Client: What part of the target does the binder cover?

Consultant: The target is an archaeal ACT domain-containing protein, and the nanobody covers a run of exposed strand and the largely hydrophobic patch between it and a neighbouring helix. The structures and binding outcomes here are all computed, not measured.

Client: Here is the target: MTADSETKEIKITPVGLDEQRKPIKLRITMEDAPGSLAKIASTFGSLGISLMYGESVIIEKEKKAMWTVISPTPDISLDELEQKLKDEGDALNVEVVPL

And the starting nanobody: EVQLLESGGGLVQAGDSLRLSCAASGRTLSILLMGWFRQAPGKEREFVAAIVVIGGSTYYADSVKGRFTISRDNAKNTVYLQMNSLKPEDTAIYYCAAAGRFDIYYYFREDIYDYWGQGTQVTVSS

A model of the two together, with the target as the first chain:
Amino acid sequence: MTADSETKEIKITPVGLDEQRKPIKLRITMEDAPGSLAKIASTFGSLGISLMYGESVIIEKEKKAMWTVISPTPDISLDELEQKLKDEGDALNVEVVPL
Amino acid sequence: EVQLLESGGGLVQAGDSLRLSCAASGRTLSILLMGWFRQAPGKEREFVAAIVVIGGSTYYADSVKGRFTISRDNAKNTVYLQMNSLKPEDTAIYYCAAAGRFDIYYYFREDIYDYWGQGTQVTVSS
């Protein structure tokens, strides 16, 4: 794995990973409102997920934040992860995106 | 804009404990990583500990591992550094830092962190 000093992007080379452990990349949109951070963070915490990478972008015009994160493959399905982030985390959108 | 405010520093004896706090305010949804650095007199600032906002993973410098514990209160946007078994070598100004990005290979580098507090002095006497 290498890091680029200008973009801070991480290229994940699947060395030592098995097929069940391939990382996924998620884009999570949330309201820029009190408690939004705590809800999303707690949802990941309750699932025991240790993120490998993250970036945040504030969308001021819409009063939203968008987090782009790289996760190890979760122990639950991607549909269930999305649903928990929406239901427990109050995420407005959760999208699996290409690495 | 994010503002960071440290508290909890002071003068203690070797073997004592202290807990530092760092409260974040402003655009805290931009924060994905929070950490502590320290600078002893005549030395470069060095990494102490970090916590990833999402999921709560923690990282420590070898010199503090097992003695210091970083934690975070999600509801208050506050990170804590519990410092146990303090040694004179822990004497430094402790700085809270925060970043709008995180990766598992570079969390210890100062240039990752976009926001810095003013620092709080910890002095450990023999």

I number each chain sequentially, without an antibody scheme. The first step is Phe102Lys, in the binder's CDR3.

Consultant: It comes out far behind the start in the prediction. Phe102 lies against target Leu51, Met52 and Tyr53, and its backbone hydrogen-bonds to target Gly54. Lysine yields no reliable pose, probably because a charged chain replaces a ring on a greasy surface.

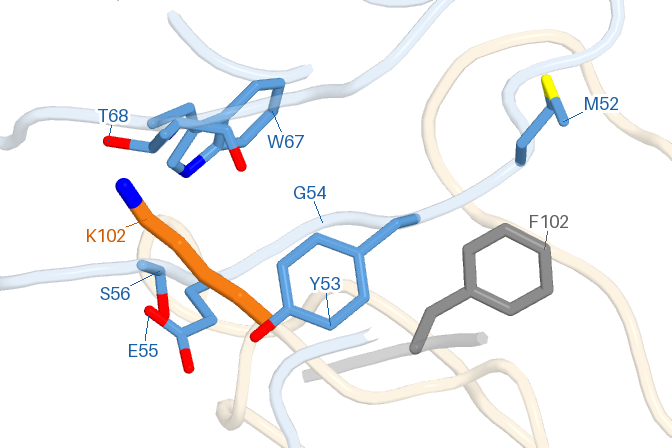
Phe102Lys overlaid on the earlier pose near target Met52, Tyr53 and Gly54, with the old side chain gray, the new orange and the target blue. Each close-up shows one of several predicted models, with close polar atoms joined by dashes; only those that persist from model to model count as bonds in the text.

Client: And Phe102Arg?

Consultant: That also scores far below the start, with no dependable placement. Arginine's flat tip is still charged, and apparently cannot stand in for the aromatic ring.

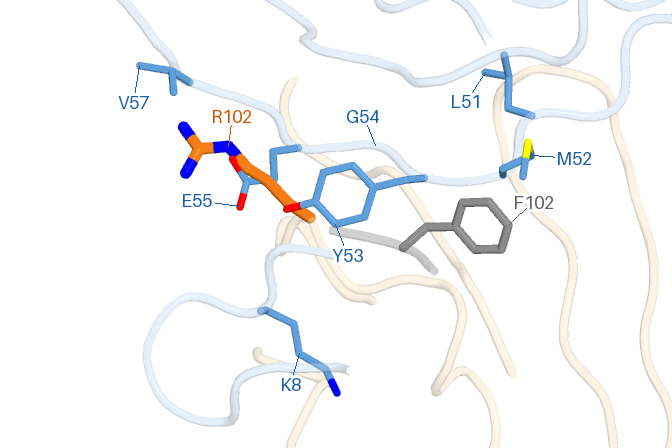
Phe102Arg overlaid on the earlier pose near target Leu51, Met52 and Tyr53.

Client: What about Gly100Tyr, in the same loop?

Consultant: It scores about level, so the start remains the running best. Either residue hydrogen-bonds to target Ser56 through its backbone, and the ring adds no steady contact.

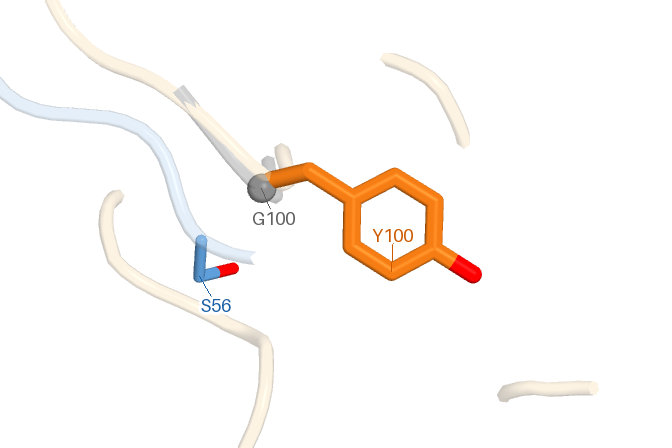
Gly100Tyr beside target Ser56.

Client: Next is Ile54Val + Phe102Trp, in CDR2 and CDR3.

Consultant: The pair comes out ahead in the prediction and becomes the running best. Val54 keeps isoleucine's contacts with target Phe44, Leu51 and Trp67, while Trp102 retains the ring's partners and also covers target Gly54. Target Ser56 gains a hydrogen bond from binder Leu29, losing that from binder Ser30 and part of its bonding to Gly100. The broader ring may help, but neither substitution is isolated.

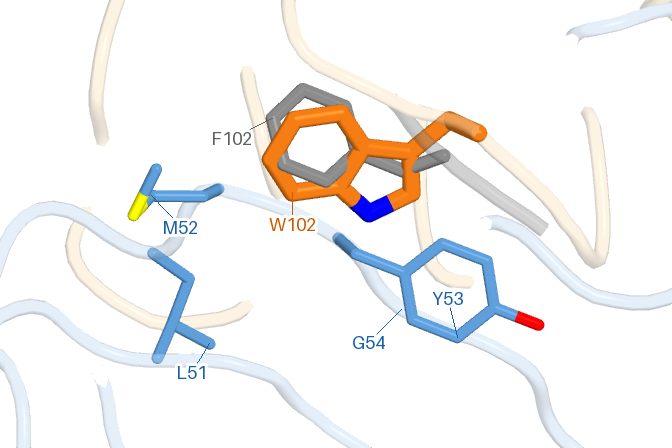
Phe102Trp with target Leu51, Met52, Tyr53 and Gly54.

Client: How does Leu29Tyr + Arg101Trp fare, in CDR1 and CDR3?

Consultant: It scores far below the running best and has no trustworthy pose. Leu29 nestles among target Asp32, Leu37 and Ala65, where tyrosine may be too bulky. Arg101 lies along target Lys8 and Glu55, hydrogen-bonding to the Lys8 backbone, and tryptophan removes its charge. Either could be responsible.

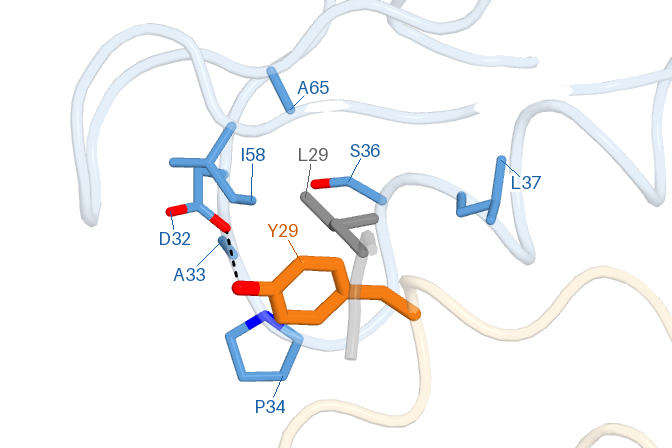
Leu29Tyr near target Asp32, Leu37 and Ala65.

Client: And Leu29Asn alone?

Consultant: The prediction puts it behind. Asparagine hydrogen-bonds to target Asp32 and the backbone of Ala33 and Leu37, but gives up leucine's packing and backbone bonds to target Ser56 and Trp67. Binder Ser30 and Gly100 regain bonds to Ser56, yet Ser30 leaves target Ile58 and binder Arg27 loses its salt bridge to target Glu60. The new polar contacts apparently cannot repay those losses.

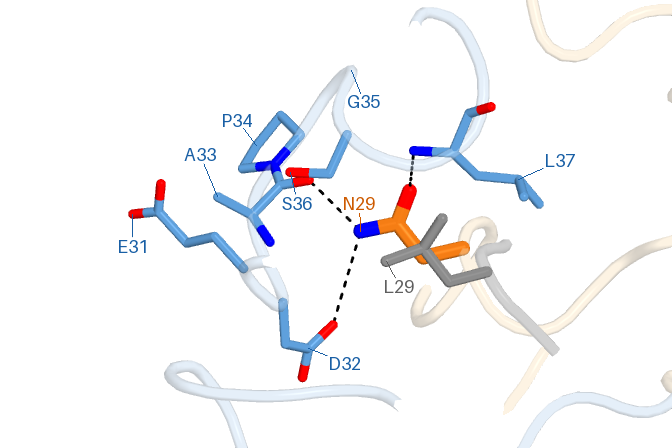
Leu29Asn with target Asp32, Ala33 and Leu37.

Client: What does Gly100His + Arg101Glu do in CDR3?

Consultant: It comes out far behind, without a credible pose. Position 100, backbone-bonded to target Ser56, tolerated tyrosine earlier, so suspicion falls on placing a negative charge beside target Glu55. Histidine cannot be cleared, though.

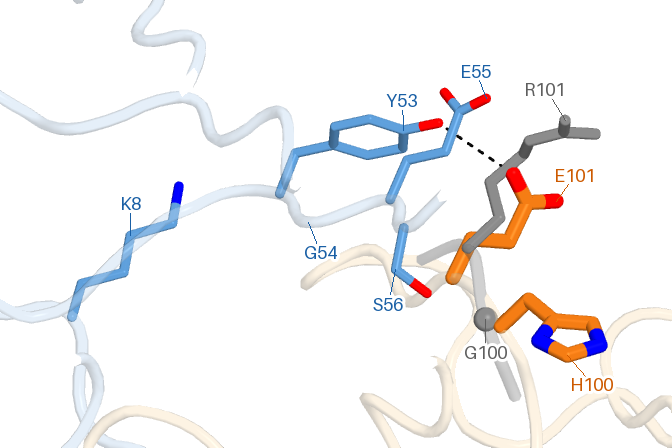
Gly100His + Arg101Glu near target Lys8, Glu55 and Ser56.

Client: Then Leu29Ile + Ile104Asn + Tyr105Trp, across CDR1 and CDR3?

Consultant: This scores below the running best, and its placement is uncertain. Isoleucine branches earlier than Leu29 and may fit its niche less well. Asparagine removes the hydrophobic side chain resting on target Met52, while Tyr105 has no steady contact to lose. Their effects cannot be separated.

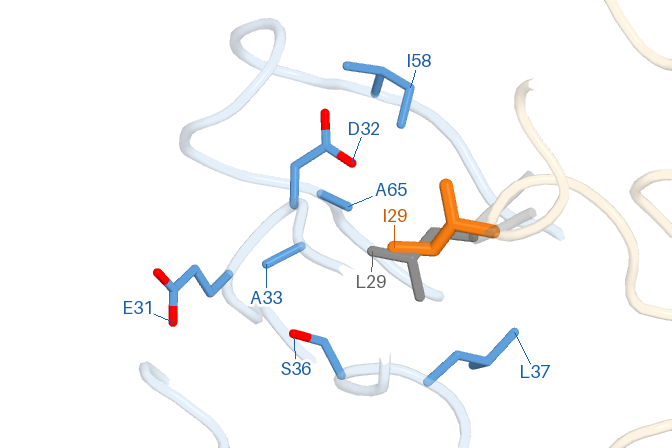
Leu29Ile near target Asp32, Leu37 and Ala65.

Client: How about Val54Ser + Arg109Lys, in CDR2 and CDR3?

Consultant: They land far behind in the prediction, with no convincing pose. Arg109 has no lasting hold on the target, so the likelier cause is a small, polar serine facing target Phe44, Leu51 and Trp67.

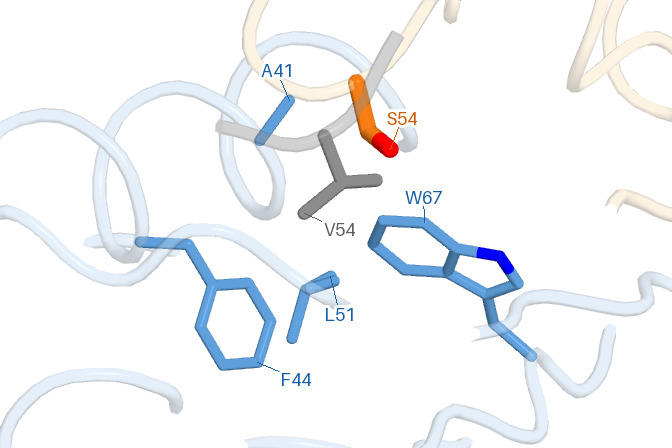
Val54Ser near target Phe44, Leu51 and Trp67.

Client: And Ser57Asn + Tyr105Phe, in those same loops?

Consultant: That variant scores below the running best. Binder Ser57 hydrogen-bonds to target Ser50, whereas asparagine only grazes Ser50 and Leu51. Phe105 picks up target Val15 and binder Val54 reaches target Ala41, but these gains may not offset the lost bond.

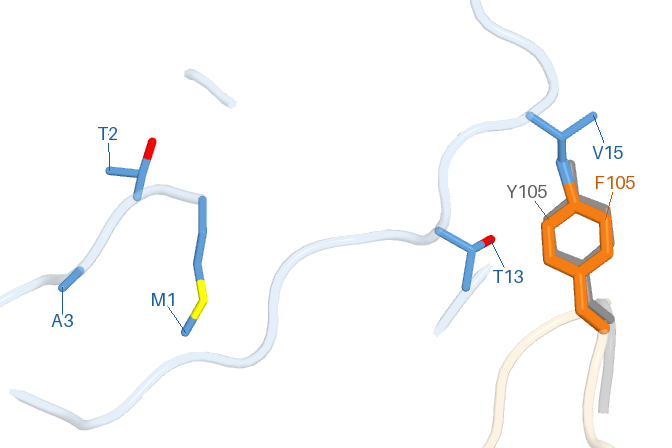
Tyr105Phe near target Met1, Thr13 and Val15.

Client: What happens with Arg101Lys?

Consultant: Lysine comes out ahead and is carried forward. It gives up arginine's contacts with target Lys8 and lies along target Tyr53 and Glu55. Plausibly, it keeps a positive charge near the glutamate while sitting closer to the strand.

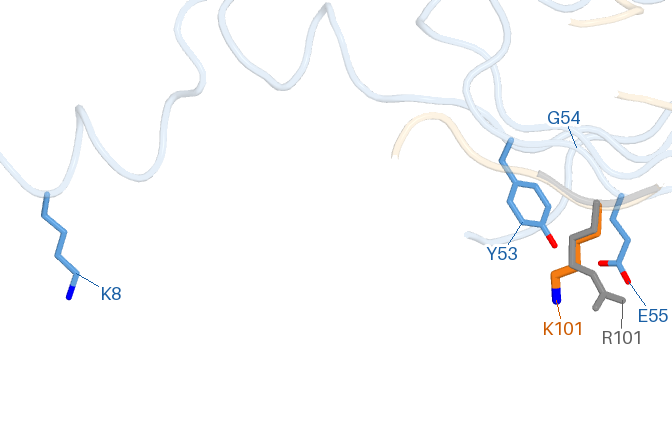
Arg101Lys with target Lys8, Tyr53 and Glu55.

Client: Next, Ser30Asn + Leu32Thr + Val54Tyr, in CDR1 and CDR2.

Consultant: Together they score far below the running best, and no pose is reliable. Binder Ser30 touches target Ile58, and binder Leu32 spans target Gly54, Glu55, Ser56 and Trp67. Threonine may be too short for that span, or tyrosine too large beside target Phe44; no single cause is established.

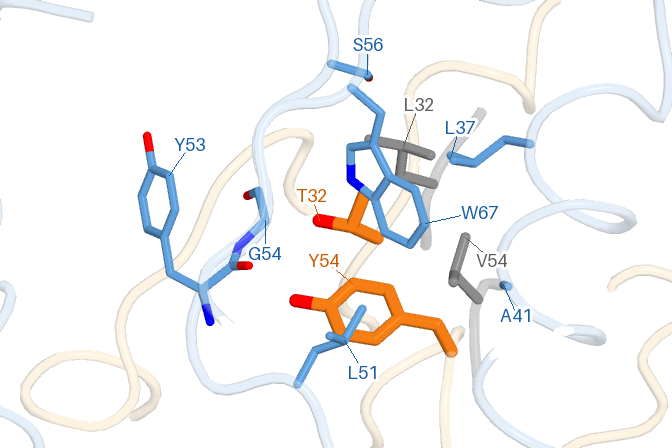
Leu32Thr + Val54Tyr near target Leu37, Ser56 and Trp67.

Client: What of Asp103Asn, in CDR3?

Consultant: The prediction is about even, so it is not kept. Both side chains rest on target Tyr53, suggesting the charge is dispensable. Binder Ser57 loses its bond to target Ser50 at no evident cost, which weakens that explanation for Ser57Asn + Tyr105Phe.

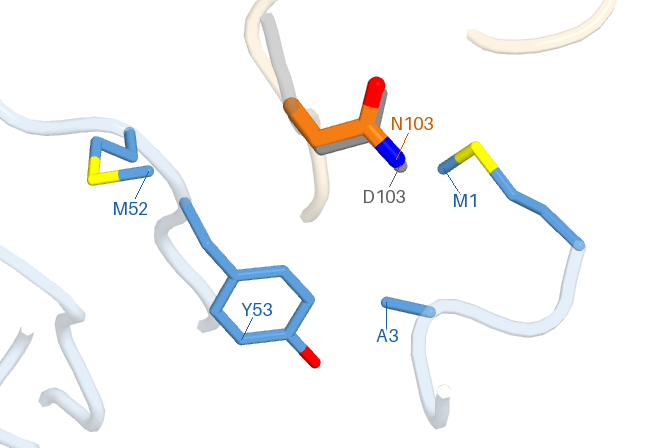
Asp103Asn near target Met52 and Tyr53.

Client: And Asp103Leu?

Consultant: Leucine comes out far behind, with no secure pose. Similar in size to aspartate and asparagine, it lacks their polar end, which this position may need. The contact with target Tyr53 does not itself explain the drop.

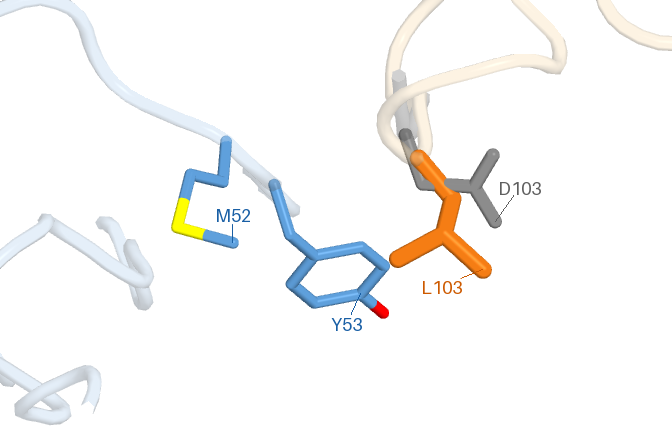
Asp103Leu near target Met52 and Tyr53.

Client: How does Leu32Met do, in CDR1?

Consultant: It scores above the running best and takes its place. Methionine touches the same target residues: Gly54, Glu55, Ser56 and Trp67. Its flexible, unbranched chain may fit them more closely, though the contacts show no difference.

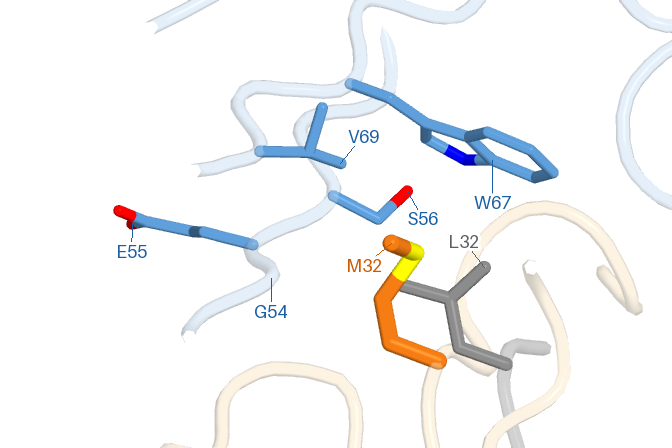
Leu32Met with target Gly54, Glu55, Ser56 and Trp67.

Client: And Gly55Val, in CDR2?

Consultant: In the prediction it falls far behind. Glycine skims target Ala41, Phe44, Gly45 and Ile49; valine only brushes Ala41, and the binder settles differently. Binder Val54 gains target Leu37 and Trp102 gains target Trp67, but Leu29 loses target Ser36, Ala65 and its backbone bond to Trp67. In this variant, the added bulk seems to unseat CDR1.

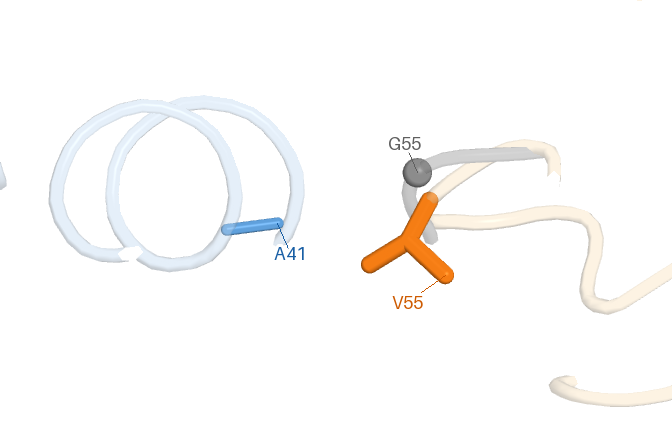
Gly55Val near target Ala41, with the old binder overlaid on the new pose.

Client: What about Asp103Asn again, now alongside Met32?

Consultant: It once more scores about the same and is left out. Asparagine simply preserves the contact with target Tyr53.

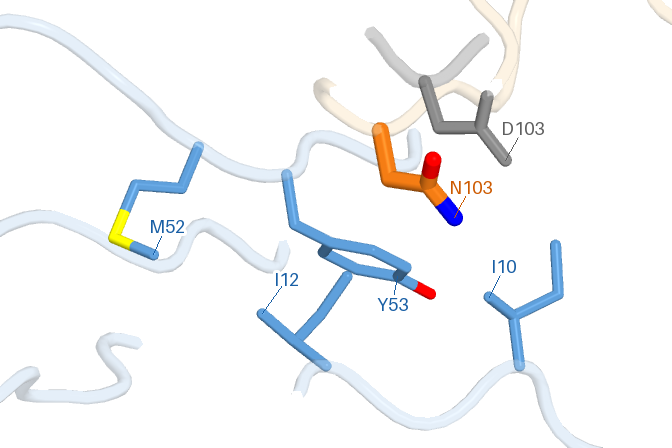
Asp103Asn near target Ile10, Met52 and Tyr53.

Client: And Gly55Val + Asp103Asn + Tyr106Asp, across CDR2 and CDR3?

Consultant: This combination comes out ahead and becomes the running best. Val55 now sits against target Phe44 and Leu51, and binder Val54 adds target Ile40 and Ala41. Asn103 stays on target Tyr53, and position 106 has no steady contact before or after. Fuller hydrophobic packing may account for the gain, but the contacts do not explain why valine fits here and not alone. Tyr106Asp is never isolated, so the credit is shared.

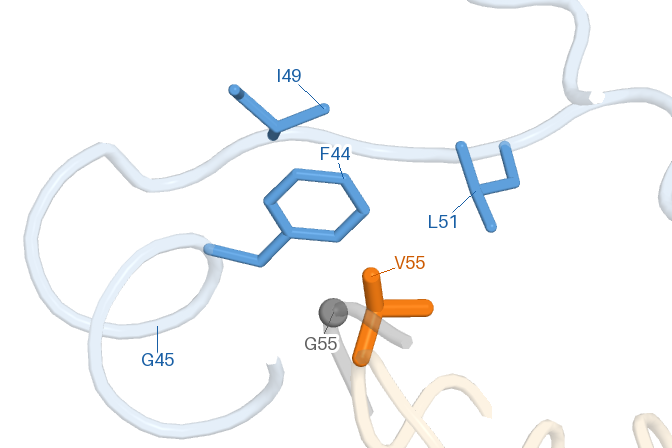
Gly55Val with target Phe44, Gly45, Ile49 and Leu51.

Client: Which design is best overall?

Consultant: That last one, which scores far above the start and has a confidently predicted interface. It carries Leu32Met + Ile54Val + Gly55Val + Arg101Lys + Phe102Trp + Asp103Asn + Tyr106Asp.

Its sequence is: EVQLLESGGGLVQAGDSLRLSCAASGRTLSIMLMGWFRQAPGKEREFVAAIVVVVGSTYYADSVKGRFTISRDNAKNTVYLQMNSLKPEDTAIYYCAAAGKWNIYDYFREDIYDYWGQGTQVTVSS

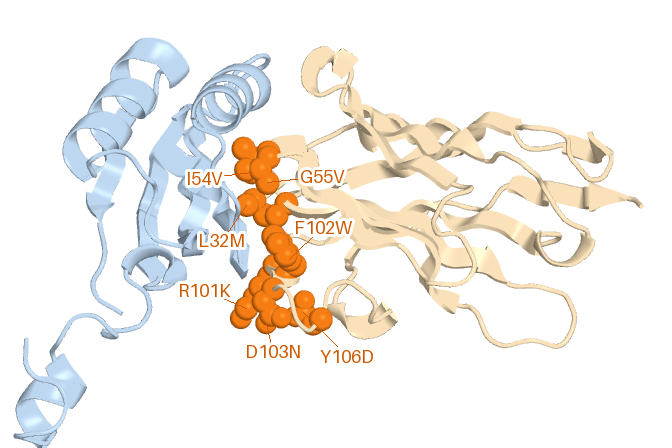
The final complex, with the target pale blue, the binder pale orange and side chains that differ from the start as orange spheres.

Client: So what does this target want from a binder?

Consultant: The predictions favor backbone pairing along its exposed strand, with hydrophobic side chains fitted alongside. Binder positions 100, 102 and 104 hydrogen-bond to target Ser56, Gly54 and Met52. Position 102 prefers an aromatic ring, 101 does best with lysine near target Glu55, and 103 accepts aspartate or asparagine.

In CDR1, they favor leucine at 29 against target Leu37 and Ala65, and methionine at 32 against target Trp67; binder Arg27 forms salt bridges with target Asp32 and Glu60. In CDR2, a compact hydrophobic residue at 54 suits the patch around target Phe44, while valine at 55 helps only as part of the final combination.

They argue against a positive charge at 102, asparagine at 29, leucine at 103 and Gly55Val alone. Serine or tyrosine at 54 and tryptophan or glutamate at 101 also look risky, though that evidence comes only from combined substitutions.